Side-chain swaps in an antibody Fv modelled against a nucleotidyl transferase domain protein

The target, a polymerase nucleotidyl transferase domain-containing protein from a Syntrophomonadaceae bacterium, was represented by this sequence: MAIEHVNTLSEKLLHRFDPVMVLLFGSYAKGNNHMDSGVDLCLVVEAETPEIRQQLEYEIEHFLYSEEDILPVDVIVYSKQEWSENIGDPASFATHILKDGVVLYERQ

The starting binder was an antibody Fv with a heavy chain (HC) and a light chain (LC): VH: QVQLQQPGTELVKPGASVKLSCKASGYDFTLGLMHWVKQRPGQGLEWIGHIETGVDKTNYNEKFKRMATLTVDKSSSTAYMQLSSLTSEDSAVYYCARTLELTIPGMSYWGQGTSVTVSS VL: EIQMTQTTSSLSASLGDRVTISCRASQDIDFFLNWYQQKPDGTVKLLIYYASLLASGVPSRFSGSGSGTDYSLTISNLEQEDIATYFCQQYDDYPLTFGGGTKLEIK

The site centred on two helical stretches of the target, Lys80 to Gly88 and Thr95 to Lys99, and the intervening loop carrying Asp89 and Pro90. The HC mainly faced the first stretch, while the LC covered the loop and the second. Binder residues are marked HC or LC and numbered sequentially along each chain; unmarked residues belong to the target.

All structures and binding effects described here were computed rather than measured. Each variant was built on and compared with the template, the best design up to that point, beginning with the starting Fv.

The first variant carried LC L53R in CDR-L2, where the leucine had no consistent contact with the target. The change seemed to do little or nothing to predicted binding. The arginine formed a hydrogen bond to the backbone of Lys99, but this brought no evident advantage, and the swap was set aside.

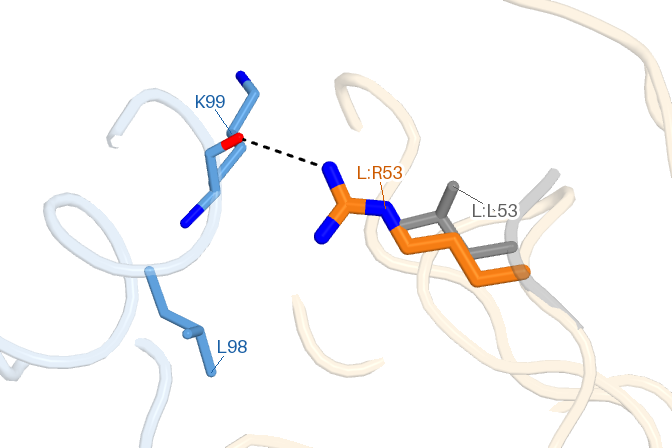
LC L53R is shown beside Leu98 and Lys99, with the old side chain gray, the new one orange and target residues blue. Only one of the repeated predictions is pictured each time, with dashes for its possible hydrogen bonds; a bond that most other predictions lack is treated as absent in the text.

HC G32S added a side chain to a CDR-H1 glycine whose backbone was hydrogen-bonded to Ser84. Under this swap, predicted binding was far worse, and the Fv could not be placed reliably on the target. A backbone hydrogen bond requires a close approach, which may have left no room even for serine.

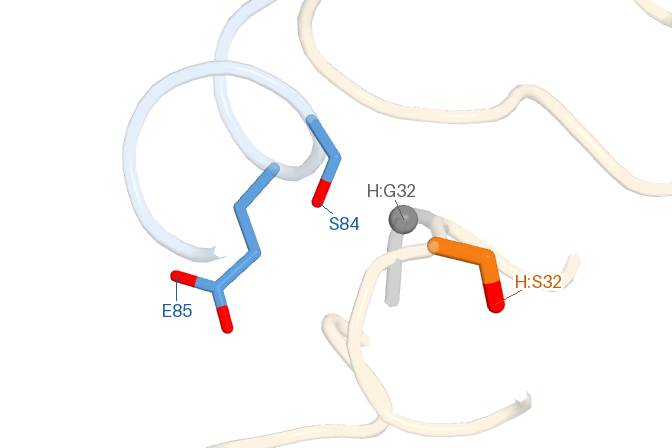
HC G32S, laid onto the template's pose, is shown with Ser84 and Glu85.

LC D93L replaced a CDR-L3 aspartate that only grazed Pro90. Its predicted effect on binding, judged against the template, was about neutral. Leucine made the same glancing contact, suggesting that the position was too peripheral for charge or hydrophobicity to matter much. The aspartate stayed.

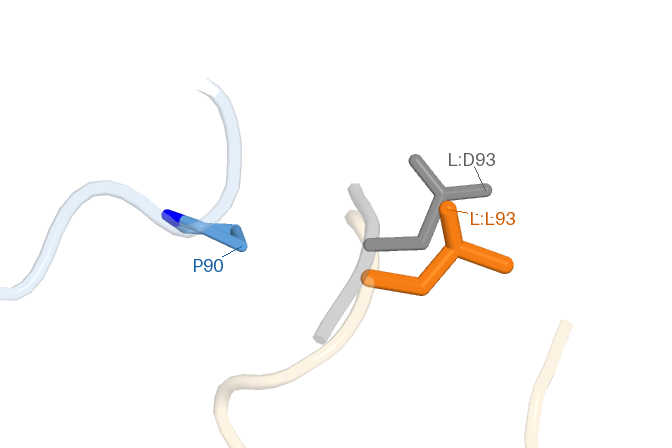
LC D93L is shown next to Pro90.

LC Y50R + LC L96V altered a tyrosine that rested against Lys99 and a leucine with no stable target contact. The predicted consequence was much weaker binding, with no dependable model of the complex. Arginine would have put a positive charge near Lys99 in place of a ring, a plausible penalty, although the two swaps were not separated.

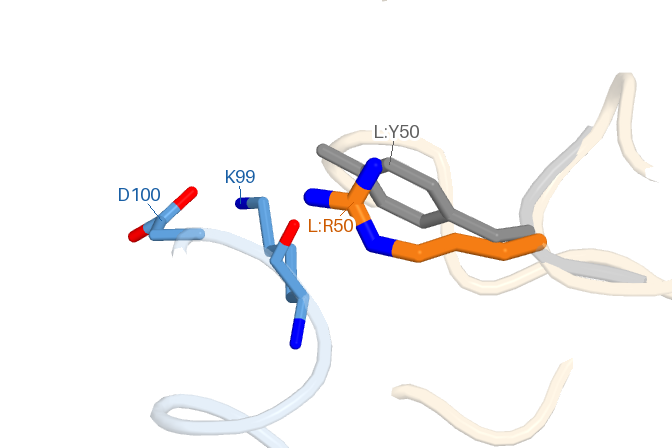
LC Y50R, superimposed on the template's pose, is shown with Lys99 and Asp100.

HC L31I exchanged the leucine lying against Lys80 and Gln81 for its isomer. The change seemed to hurt predicted binding, and the bound arrangement became uncertain. Isoleucine is similarly hydrophobic but branches closer to the backbone, so shape probably mattered here.

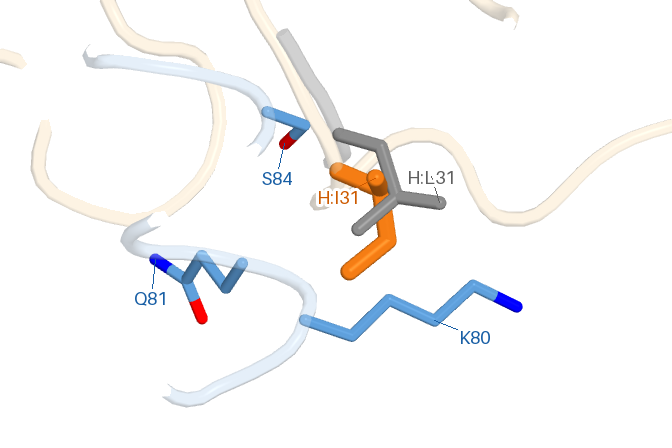
HC L31I is shown among Lys80, Gln81 and Ser84.

HC L102D changed a CDR-H3 leucine that met Trp83 through both packing and a backbone hydrogen bond. With aspartate there, modelled binding was far poorer, and no trustworthy placement emerged. The swap probably removed a hydrophobic contact while forcing a carboxylate to shed water beside the tryptophan.

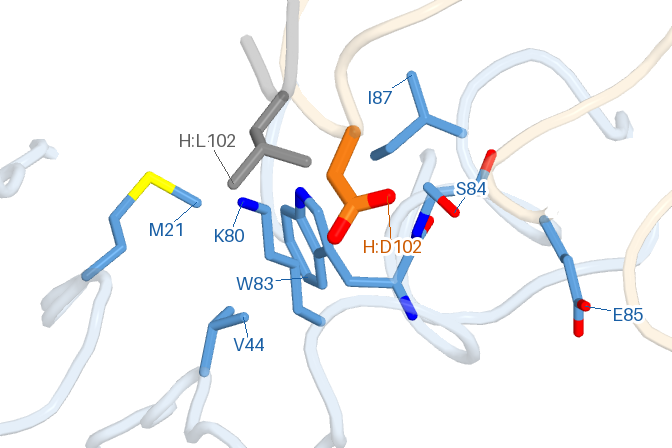
HC L102D, laid onto the template's pose, is shown with target residues including Lys80, Trp83, Ser84 and Ile87.

HC L33Y enlarged a leucine that lightly brushed Glu85 and Ile87. The effect, relative to the template, was a large reduction in predicted binding. The complex was too uncertain for contacts to be read, but the ring may have been too bulky: light contact need not mean spare room.

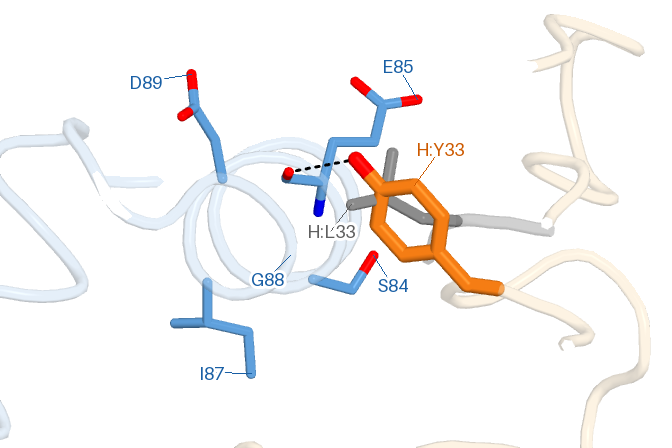
HC L33Y is shown with Ser84, Glu85, Ile87, Gly88 and Asp89.

HC T30N + HC L31S replaced a threonine at the fringe of Gln81 and Glu85 and the leucine against Lys80 and Gln81. For this pair, computed binding worsened sharply, and no convincing complex was obtained. Loss of the leucine's nonpolar surface was a likely cause, though the asparagine could have contributed. The starting Fv remained the template.

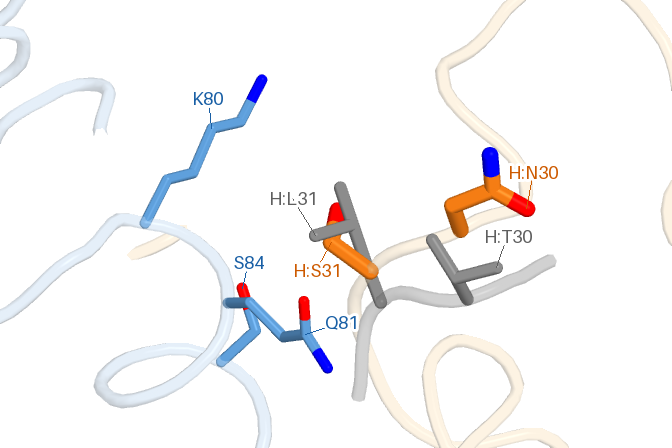
HC T30N + HC L31S is shown near Lys80, Gln81 and Ser84.

HC E52G removed the side chain of a CDR-H2 glutamate that lay against Glu85, with the two carboxylates close together. The change seemed to help predicted binding greatly. Glycine itself hardly reached Glu85, but HC Gly54 and HC Val55 gained backbone hydrogen bonds to it. HC Leu31 also picked up Ser84, while HC Pro105 lost its packing against Ile87. Removing the glutamate probably relieved charge repulsion and let the loop settle around Glu85. This variant became the template.

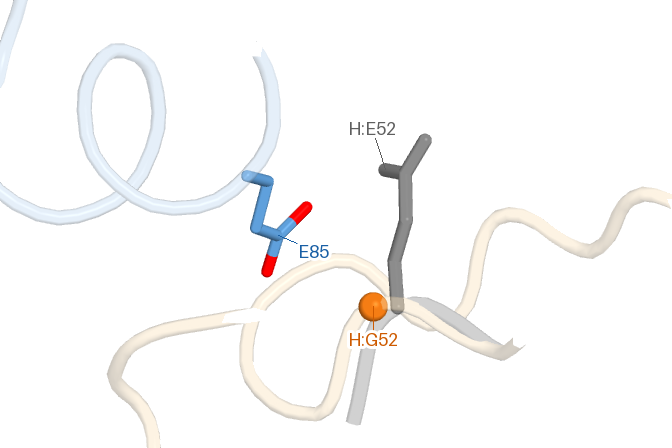
HC E52G is shown beside Glu85.

LC Y94P replaced a CDR-L3 tyrosine that, in the new template, lay across Asp89 and Pro90 and hydrogen-bonded to Asp89. Under this swap, binding was predicted to be far worse. Proline kept only the contact with Pro90. Losing both interactions with Asp89 was the likely reason, although proline may also have distorted the loop.

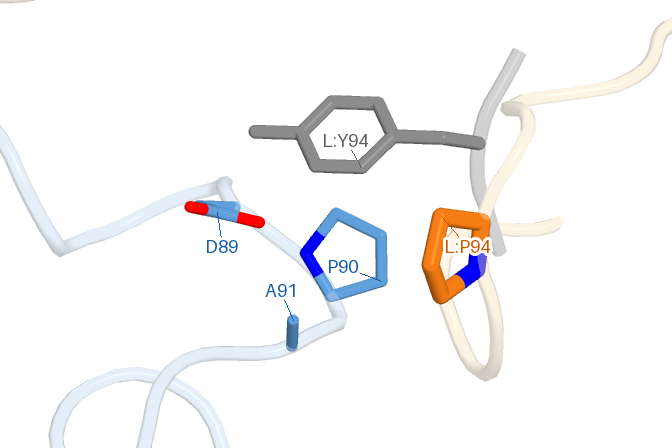
LC Y94P is shown with Asp89, Pro90 and Ala91.

HC L31E + LC Y94F changed the leucine touching Lys80, Gln81 and Ser84 and the tyrosine bonded to Asp89. Their joint effect against the template was a large drop in modelled binding. The glutamate formed a salt bridge with Lys80 but no longer packed against Gln81 or Ser84, and phenylalanine kept the ring's contacts without the hydrogen bond. Elsewhere, HC Leu102 lost Ser84 and HC Pro105 gained Leu98. The salt bridge apparently could not offset the losses, but neither swap could be blamed alone.

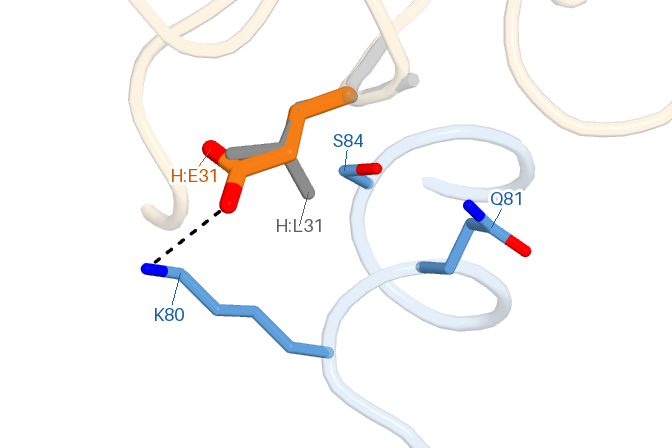
HC L31E is shown with Lys80, Gln81 and Ser84.

HC G32K put a long, positive side chain on the glycine whose backbone bonded to Ser84. Predicted binding fell steeply as a consequence, and the Fv had no well-defined position. Lysine might have paired with nearby Glu85, but the result, like that for serine, suggested that space or backbone flexibility counted for more.

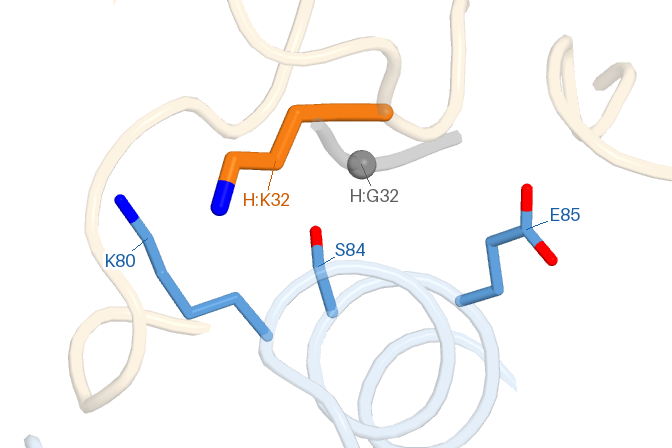
HC G32K is shown with Lys80, Ser84 and Glu85.

LC L53R + LC Y91M revisited the leucine that lacked a steady contact and replaced a tyrosine that, in this template, only skimmed Gly88, Pro90 and Thr95. The double change seemed to help predicted binding. Arginine again bonded to the backbone of Lys99, and both the methionine and HC Leu33 packed against Gly88. A flexible methionine may fit the surface exposed by a glycine better than a rigid ring does. LC L53R had been neutral in the earlier template, which pointed to methionine or the combination, but LC Y91M was never tried alone. Both swaps entered the template.

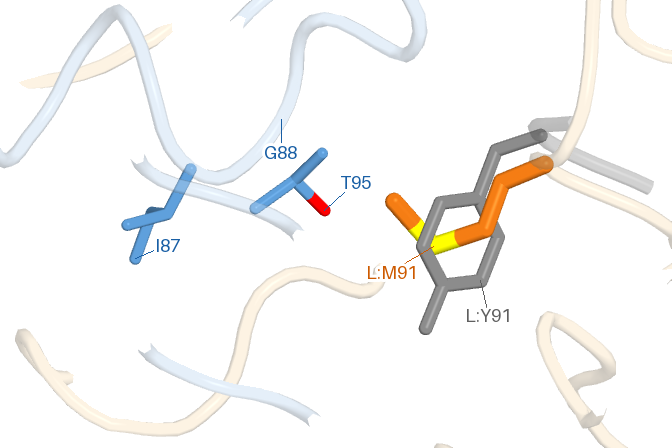
LC Y91M is shown with Ile87, Gly88 and Thr95.

HC V55S replaced a CDR-H2 valine that sat against Glu85. Under this swap, computed binding was better. Serine hydrogen-bonded to Glu85 through both backbone and side chain, although LC Asp30 lost its backbone bond to Lys99. A hydroxyl probably suited the carboxylate better than valine's methyl groups had. The variant became the template.

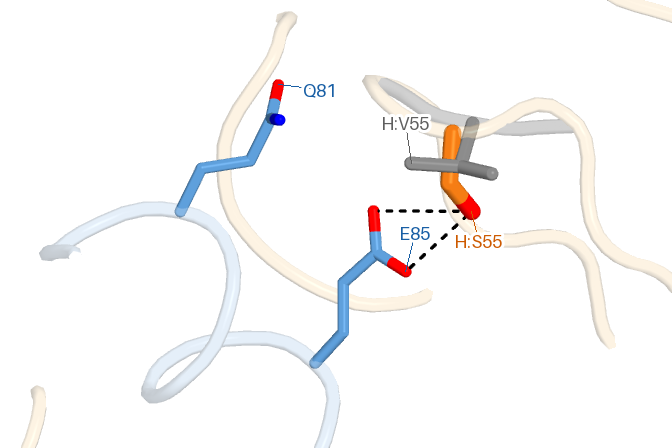
HC V55S is shown with Gln81 and Glu85.

HC G32N + LC M91Y changed the glycine bonded to Ser84 and restored tyrosine where methionine had touched Gly88. Judged against the template, the effect was a large reduction in predicted binding. Asparagine lost the backbone bond and only brushed Ser84 and Glu85. HC Leu31 and HC Leu102 both lost packing with Ser84, and the latter also with Lys80, whereas the tyrosine still met Gly88 and added Thr95. The swaps were not separated here, but this pattern suggested that asparagine pushed the HC away from the helix.

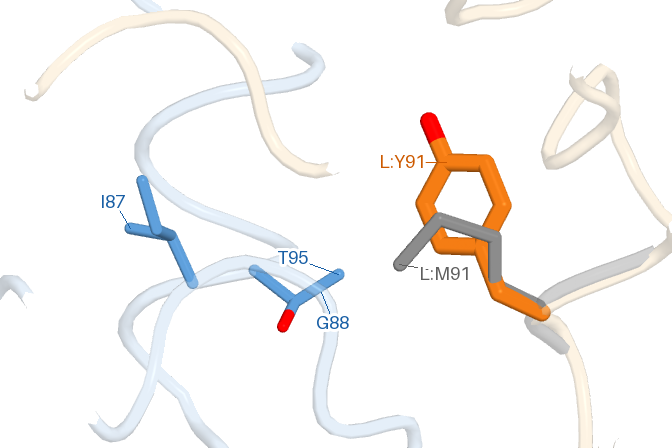
LC M91Y is shown with Ile87, Gly88 and Thr95.

HC G54Y + LC Y94D altered a glycine whose backbone bonded to Glu85 and the tyrosine that engaged Asp89 and Pro90. For this combination, predicted binding worsened. The new tyrosine kept the backbone bond and leaned on Gln81, and hydrogen bonds appeared from HC Thr30 to Gln81, HC Thr53 to Glu85 and LC Asp30 to Lys99. LC Asp94, however, gave up the old ring's contacts and brought a negative charge close to Asp89, which probably outweighed those gains. Neither swap was kept.

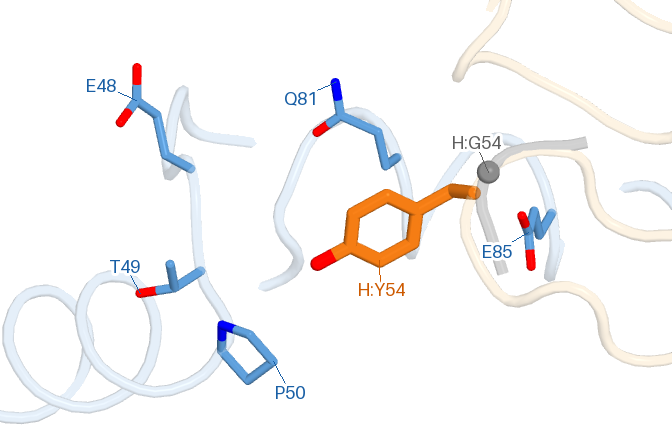
HC G54Y is shown with Glu48, Thr49, Pro50, Gln81 and Glu85.

The best design overall carried HC E52G + HC V55S + LC L53R + LC Y91M. Its interface was modelled with confidence, and it was predicted to bind far better than the starting Fv. Its sequence was: VH: QVQLQQPGTELVKPGASVKLSCKASGYDFTLGLMHWVKQRPGQGLEWIGHIGTGSDKTNYNEKFKRMATLTVDKSSSTAYMQLSSLTSEDSAVYYCARTLELTIPGMSYWGQGTSVTVSS VL: EIQMTQTTSSLSASLGDRVTISCRASQDIDFFLNWYQQKPDGTVKLLIYYASRLASGVPSRFSGSGSGTDYSLTISNLEQEDIATYFCQQMDDYPLTFGGGTKLEIK

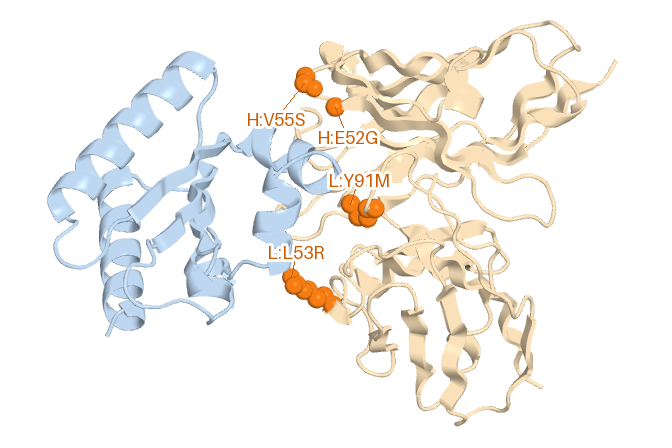
The final complex is shown with the target pale blue, the binder pale orange and the side chains that differ from the start as orange spheres.

The predictions favored a binder that approached the first helical stretch closely, with glycine at HC 32 bonding to Ser84 and leucines at HC 31, HC 33 and HC 102 packing along it. Around Glu85, they favored small, uncharged residues and hydrogen-bond donors: glycine at HC 52, the backbone of HC 54 and serine at HC 55. On the LC, the preferred design had tyrosine at LC 94 against Asp89 and Pro90, while LC Phe32, LC Tyr50 and LC Asp30 met Lys99 with rings and an opposite charge. Methionine at LC 91 and arginine at LC 53 were supported only as a pair.

The predictions disfavored each side chain tried at HC 32, isoleucine at HC 31, tyrosine at HC 33, proline at LC 94 and acids at HC 52 or HC 102. Less certainly, because the evidence came from paired swaps, they also argued against polar residues at HC 31, arginine at LC 50 and an acid at LC 94.